# Reading a minibinder interface on a Burkholderia Suppressor of fused-like protein

The target was a Suppressor of fused-like domain-containing protein from Burkholderia, possibly a single domain of it. Its binding site comprised one face of a helix, the loop that follows and nearby strands.

Target sequence: MVPEANEAARQAARQAIARHVMTLFDGMPKSRPFTRDARELAVLSVADAPDEEVVSYSTAGLCEVALDTGGFDTRIELCGAMPDDVAHWPEILAAAAFELAAAASPVRPGVVVRDVVARFHPKTTVPHLYLSIPFIWNDGEFPECRVDDTRINWLQCFPVSDDEARLAGELGADGFESRLDEADIDTYDLRRKSL

Starting minibinder, 80 residues: GYSREEIAAVVIRLLPQHEDEVRAWARGEQVLSEEFGRDAFEVFRRVRRRYLRSGSPELERSVDFLADALMYYWEDRQRQ

Modelled complex:
Amino acid sequence: MVPEANEAARQAARQAIARHVMTLFDGMPKSRPFTRDARELAVLSVADAPDEEVVSYSTAGLCEVALDTGGFDTRIELCGAMPDDVAHWPEILAAAAFELAAAASPVRPGVVVRDVVARFHPKTTVPHLYLSIPFIWNDGEFPECRVDDTRINWLQCFPVSDDEARLAGELGADGFESRLDEADIDTYDLRRKSL
Amino acid sequence: GYSREEIAAVVIRLLPQHEDEVRAWARGEQVLSEEFGRDAFEVFRRVRRRYLRSGSPELERSVDFLADALMYYWEDRQRQ
Repeated sequence: MVPEANEAARQAARQAIARHVMTLFDGMPKSRPFTRDARELAVLSVADAPDEEVVSYSTAGLCEVALDTGGFDTRIELCGAMPDDVAHWPEILAAAAFELAAAASPVRPGVVVRDVVARFHPKTTVPHLYLSIPFIWNDGEFPECRVDDTRINWLQCFPVSDDEARLAGELGADGFESRLDEADIDTYDLRRKSL
Repeated sequence: GYSREEIAAVVIRLLPQHEDEVRAWARGEQVLSEEFGRDAFEVFRRVRRRYLRSGSPELERSVDFLADALMYYWEDRQRQ
């Protein structure tokens, strides 16, 4: 049973997330709400982070769902970044969060959320979102957020191809991510070549 | 969480040009201005950088109080 969130506790968590995002992305976040099936969450955005002309994003509200995190006692939010001229990234990130919340799917590094990029970019070569430990901000330091006794950790989403999603399953997260590093793939390019 | 009075006491020392506004905000008489938001965020960045270099508990408290004030400012803007 998922209890109705206490409004004060929900507001405290949203405020803590916004404060955390302000610190990590080095900017005051703008908030945009999304609703699906009576669940509400927001996507926070900070321009020019981690670099000029890139927008960093975080969900706020996925943490209200007790997801399957493989035995770790944590709640999850999603994050990501894209050039400011890539359309629909807030919608894509929200869609991924809603799909994870609805399916009560496992959420850990290595998970792939299928087709959420393709819904908004039909000609993309990288139609899926891969979940990883955050690595593009703050030299890879993305500390957890704590709200009372609740721990909140982030997973970074970036686009991957069909072949890459398959390879991630075959190699596991560490092996797959090593291959991506070796190939120096551009996580910002929705038309990039697959491994 | 800190009370508004606790936040105001620290923030006024860091942003003395906003003292009257911060005191009025602490009394519930007004919201924090956009000018405050801009100035406070720049001070927050500067103080946070110094904290990260030194680990000073005093700077850590200043970072915390500035962040709380900025979150009140941010929440008021979300309602508009």

Every statement about binding comes from a calculation on a predicted structure; nothing was measured.

The target helix presented Q15, A18, R19, M22 and T23, the loop ran from D26 to P29, and the strands supplied S31 and L44. The binder met this surface with helix 3 (F41, F44, R45 and R48) and helix 4 (D64, A67, D68, L70, M71, W74 and E75). Each mutant was made from, and compared with, the working design, meaning the best-ranked binder up to that point. All replacements were in the binder.

## The target's D26 and the edges of the site

The R45E/D68E/Q78K mutant ranked far worse than the starting design. On helix 3, R45 had formed a salt bridge with target D26; on helix 4, D68 had formed one with target R19, while Q78 only grazed target S31. The mutant could not be placed reliably, so its contacts were unknown. A glutamate facing an aspartate would be expected to repel it, although the other replacements may have contributed.

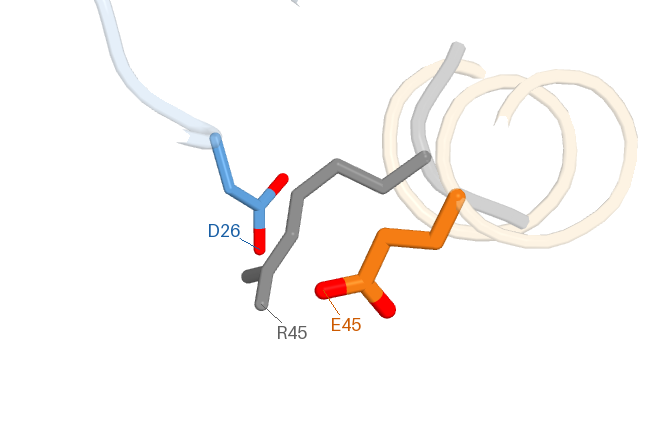
R45E beside target D26, with the old side chain in gray, the new one in orange and the target residue in blue. Dashes in these pictures mark polar contacts in a single prediction; the text counts only contacts that most of the models share.

Y73K lowered the predicted affinity. This helix 4 tyrosine had made only glancing contact with target M28, and no dependable arrangement emerged for the lysine version. So marginal a contact does not readily explain the loss.

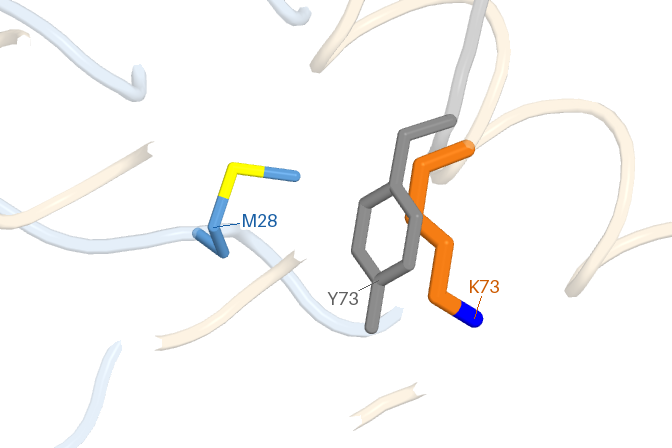
Y73K shown with target M28.

With E75D/Q78G, the binder was predicted to bind worse. E75 had rested against target Q15 and hydrogen-bonded to it, while Q78 lay at the fringe near target S31. The mutant's position was uncertain. Glycine tends to loosen helices and may have frayed the end of helix 4, but its effect could not be separated from that of the shorter acid.

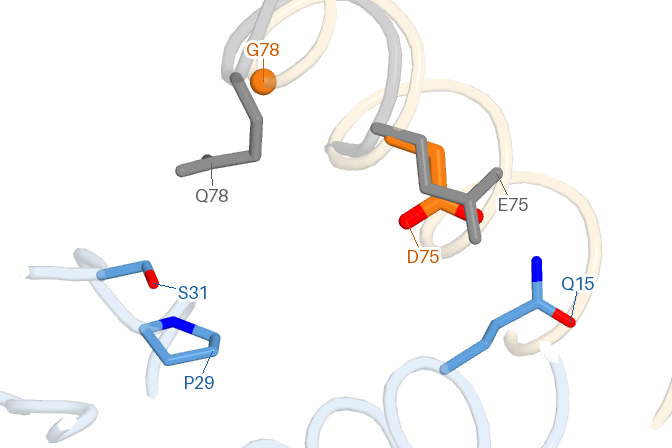
E75D/Q78G laid onto the earlier design's pose, with target Q15, P29 and S31.

## The patch around the target's M22 and M28

Predicted affinity fell sharply for F41Q/R45K/E75S. The F41 ring on helix 3 had covered target M22, D26, G27 and M28, where the helix runs into the loop. R45 had paired with target D26, and E75 with target Q15. No trustworthy complex was obtained. Glutamine is probably a poor substitute for an aromatic ring against methionines, though both polar contacts were altered too.

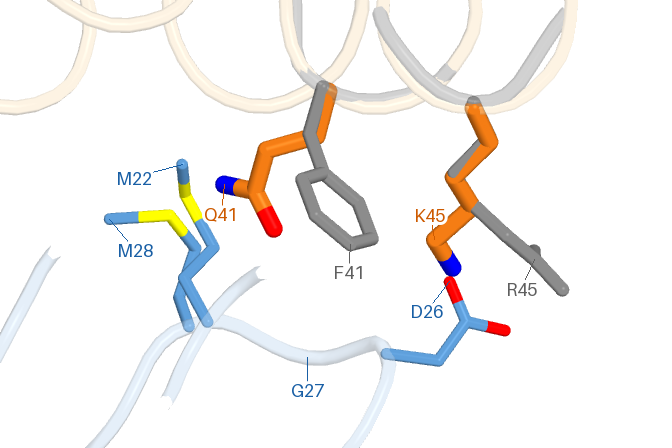
F41Q and R45K overlaid on the earlier pose, near target M22, D26, G27 and M28.

F41D/R48T/L70V also ranked far worse, and its binding mode was unresolved. F41 and the helix 4 residue L70 had shared target M22 and M28, while R48 on helix 3 had leaned on target T23. All three side chains became smaller, and one brought a negative charge to a greasy patch beside target D26. Lost packing and repulsion were both plausible causes.

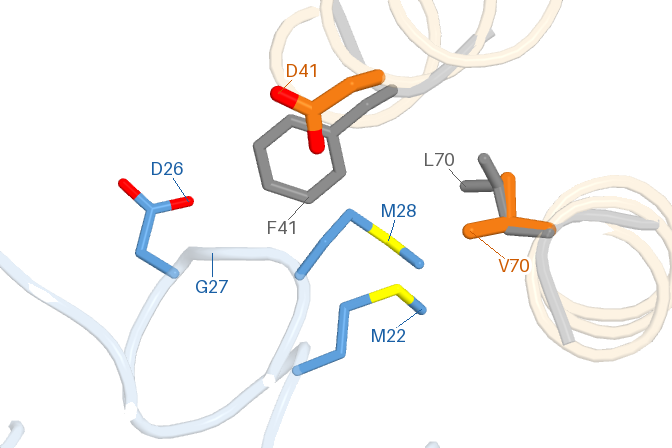
F41D and L70V superimposed on the earlier pose, with target M22, D26, G27 and M28.

## The binder's surface and the charged pairs

R49Q/Y72D increased the predicted affinity and became the working design. Neither position 49 on helix 3 nor position 72 on helix 4 touched the target consistently, before or after, so direct contacts did not explain the gain. The pair did make the binder more negative, and may have acted indirectly.

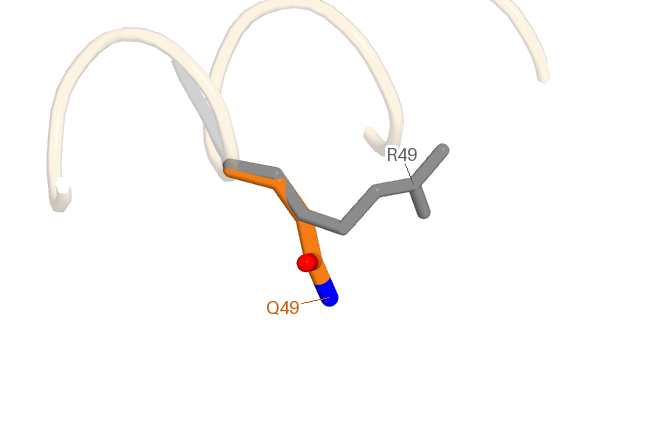
R49Q, with no target residue near enough to be drawn.

F41Y/A67L/D68K was predicted to bind far worse than this new working design. F41 had occupied the methionine patch, while on helix 4 the small A67 had sat against target R19 and D68 had paired with its charge. The model offered no reliable replacement contacts. Lysine could repel that arginine, leucine could crowd it, and the tyrosine hydroxyl might fit the patch badly.

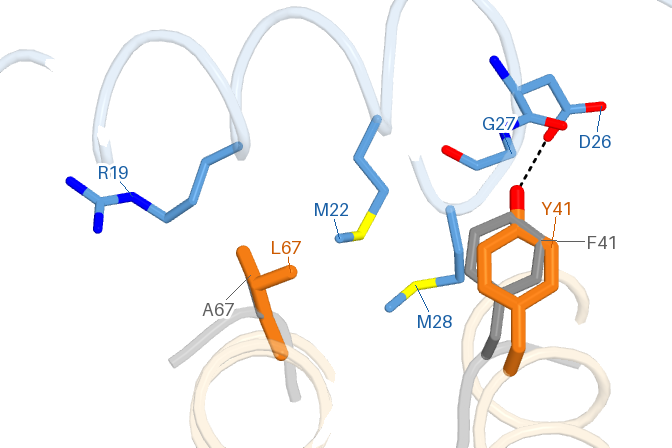
F41Y and A67L with target R19, M22, D26, G27 and M28.

On its own, R45K caused a large decrease in predicted affinity. Arginine had both lain against target D26 and formed a salt bridge with it, whereas the lysine mutant had no well-defined placement. Keeping the positive charge was therefore not enough. Arginine's longer reach and flat guanidinium group, which can engage both oxygens of a carboxylate, probably mattered.

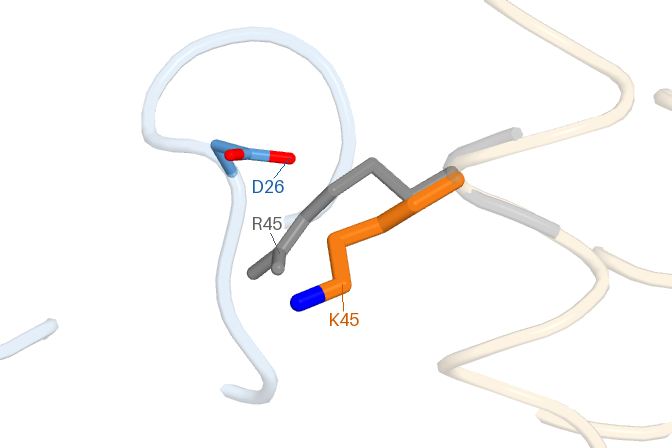
R45K next to target D26.

The D68W mutant ranked far below the working design. It removed an acidic partner of target R19, and the resulting complex was too uncertain to interpret. Tryptophan cannot form a salt bridge and needs much more room, so either the missing charge or the added bulk could have been responsible.

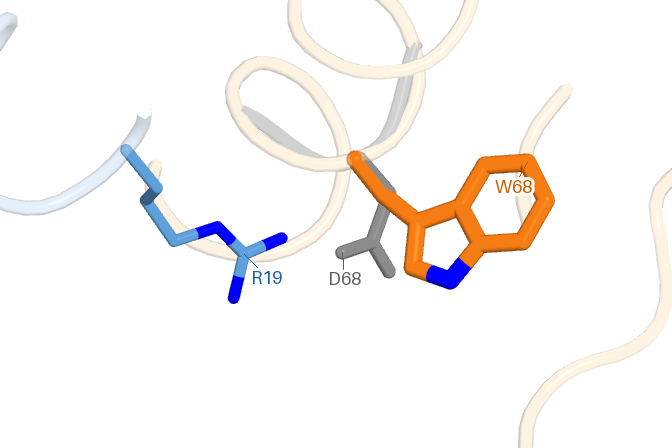
D68W laid onto the earlier pose, beside target R19.

## Around the target's Q15 and P29

For L70E/E75S, predicted binding was much weaker. In the working design, L70 had nestled against target M22, and E75 had hydrogen-bonded to target Q15. The mutant found no convincing position. Burying a carboxylate against methionine is likely to be costly, and serine may have been too short to reach the glutamine.

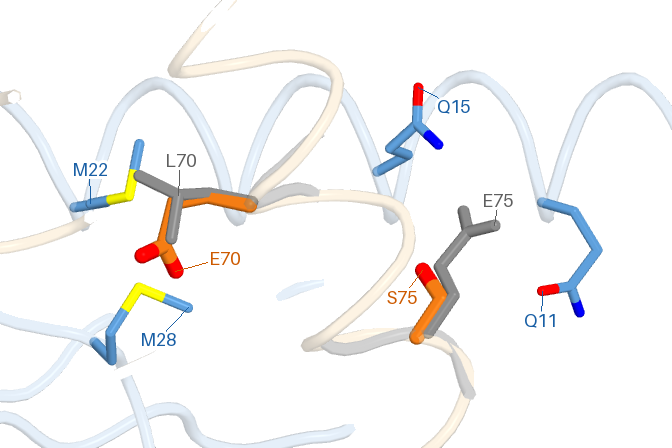
L70E/E75S overlaid on the earlier pose, with target Q11, Q15, M22 and M28.

Q49R/E75D/R77Q ranked better and was carried forward. It restored the original R49 while retaining D72. Positions 49 and 77 had no persistent target contact in either form, and D75 only brushed target Q11 and Q15, giving up the hydrogen bond made by E75. These contacts did not account for the improvement. E75D had now appeared in both a worse and a better mutant, which shows why a combined result cannot be assigned to one replacement.

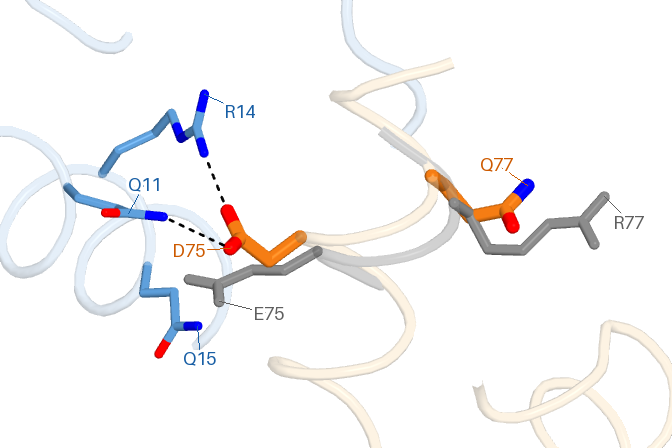
E75D and R77Q with target Q11, R14 and Q15.

Predicted affinity rose with G37A, which joined the working design. Neither glycine nor alanine at this helix 3 position kept contact with the target, but elsewhere binder D75 now settled against target Q15. Alanine favors a helix much more than glycine does, so it may have steadied the segment carrying F41 and R45.

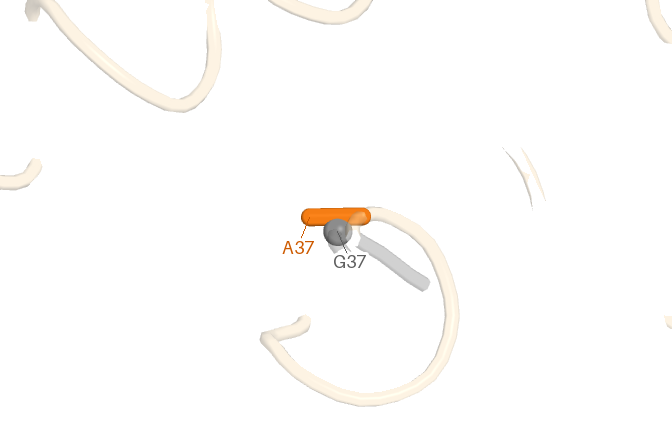
G37A, with no target residue within drawing distance.

W74F/D75E was predicted to bind far worse. On helix 4, W74 had lain against target A18, M28 and P29 and donated a hydrogen bond to the P29 backbone. F74 kept target A18 and P29 and reached S31 and L44, but lost M28 and the hydrogen bond. E75 still hydrogen-bonded to target Q15 without packing against it, and binder Q78 came to rest on target S31. Phenylalanine lacks tryptophan's ring NH and some of its breadth, a likely explanation, although W74F was not tested alone.

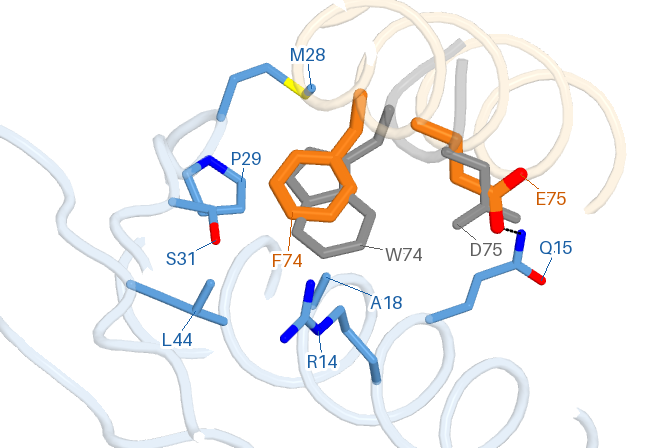
W74F/D75E among target R14, Q15, A18, M28, P29, S31 and L44.

## Helices 3 and 4 across the center of the site

A steep drop in predicted affinity followed F44Y/R45E/R48S. The original side chains had contacted target M22, D26 and T23, respectively. The mutant was modelled in a different pose: Y44 met target M28 and P29 and hydrogen-bonded to the P29 backbone, E45 skimmed target R14 and S31, and S48 lay against target K30 and S31. New contacts need not mean a better interface. Here they probably reflected helix 3 losing its original hold, including the salt bridge.

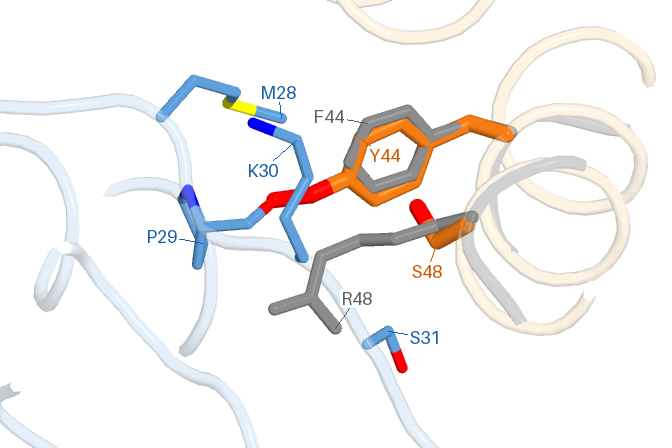
F44Y and R48S with target M28, P29, K30 and S31, the old binder laid onto the new pose.

The F41Y/M71W/R79S mutant ranked much worse and yielded no credible docking arrangement. M71 on helix 4 had fitted among target Q15, A18, R19, M22 and M28, sharing the methionines with F41, while R79 had made no lasting contact. A rigid tryptophan may have been too large for that space. F41Y was also suspect, having appeared in two poorly ranked mutants, though never alone.

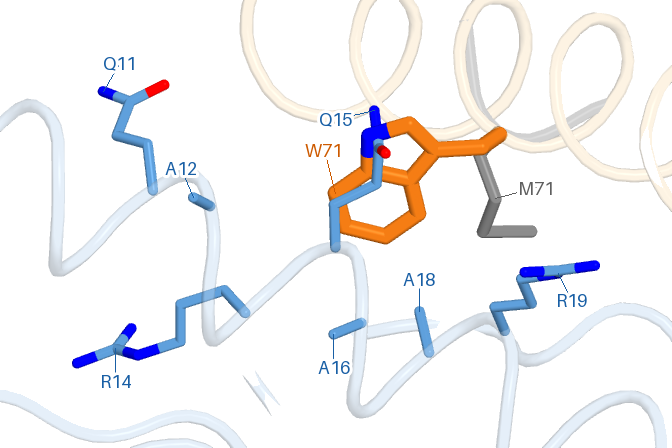
M71W superimposed on the earlier pose, with target residues including Q15, A18 and R19.

R45M greatly decreased the predicted affinity. Methionine still lay against target D26, as arginine had, but the salt bridge was gone. Together with R45K, this suggested that neither a long side chain nor a positive charge sufficed, and that the position needed arginine's combination of charge and geometry.

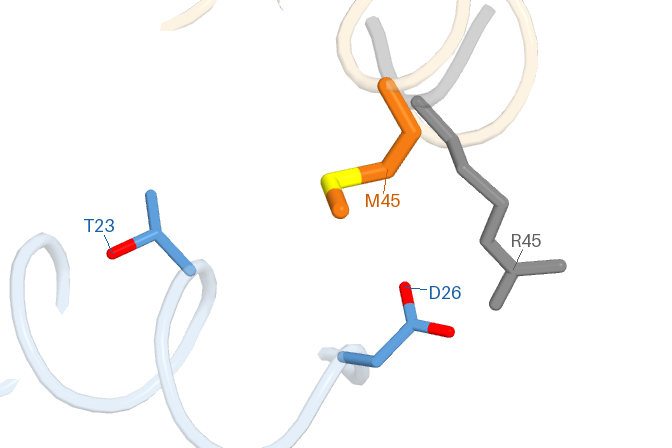
R45M with target T23 and D26.

With M71L, the binder ranked far worse. Leucine preserved the contacts with target Q15, A18 and R19 but no longer reached M22 or M28. The two side chains are similar in size and both nonpolar, yet leucine branches and ends sooner. Methionine's flexible, unbranched chain apparently let it extend across to the target's own methionines.

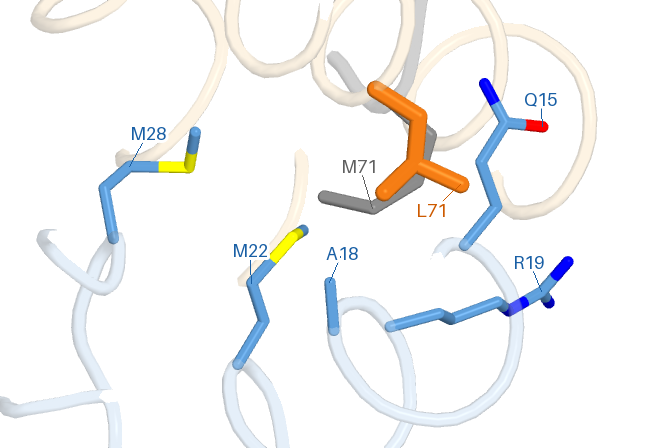
M71L among target Q15, A18, R19, M22 and M28.

## What this target wants from a binder

The best design overall was the one established by G37A, differing from the start by G37A/Y72D/E75D/R77Q. It ranked far better than the starting design, and its interface was predicted with confidence.

Final sequence: GYSREEIAAVVIRLLPQHEDEVRAWARGEQVLSEEFARDAFEVFRRVRRRYLRSGSPELERSVDFLADALMDYWDDQQRQ

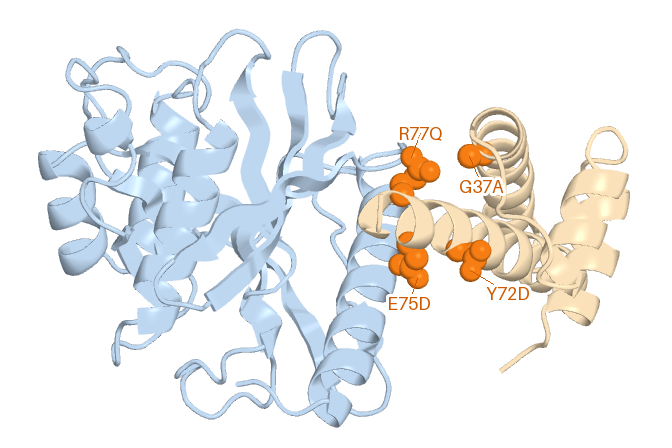
The whole final complex, with the target in pale blue, the binder in pale orange and side chains that differ from the start as orange spheres.

The predictions favor a closely fitted nonpolar center over target M22 and M28, supplied here by binder F41, F44, L70 and M71. The clearest evidence is at position 71, where even leucine was a poor substitute for methionine. Alongside these, they favor tryptophan at 74, which can both cover the target loop and hydrogen-bond to its P29 backbone.

Around that center, the models prefer arginine specifically at binder position 45, facing target D26. Near target R19, the best design kept a small A67 and the acidic D64 and D68. Only D64 held that salt bridge in the final model, although every mutant that altered D68 ranked far worse. At the rim, binder R48 lay against target T23, while the polar D75 and Q78 hydrogen-bonded to target Q15 and S31, respectively.

The predictions argue against polar or charged groups in the methionine patch, bulky or positive side chains beside target R19, and an acid facing target D26. Every improved mutant left the central contacts' side chains in place and changed only peripheral or noncontacting positions, so those appear the most promising places to seek higher predicted affinity.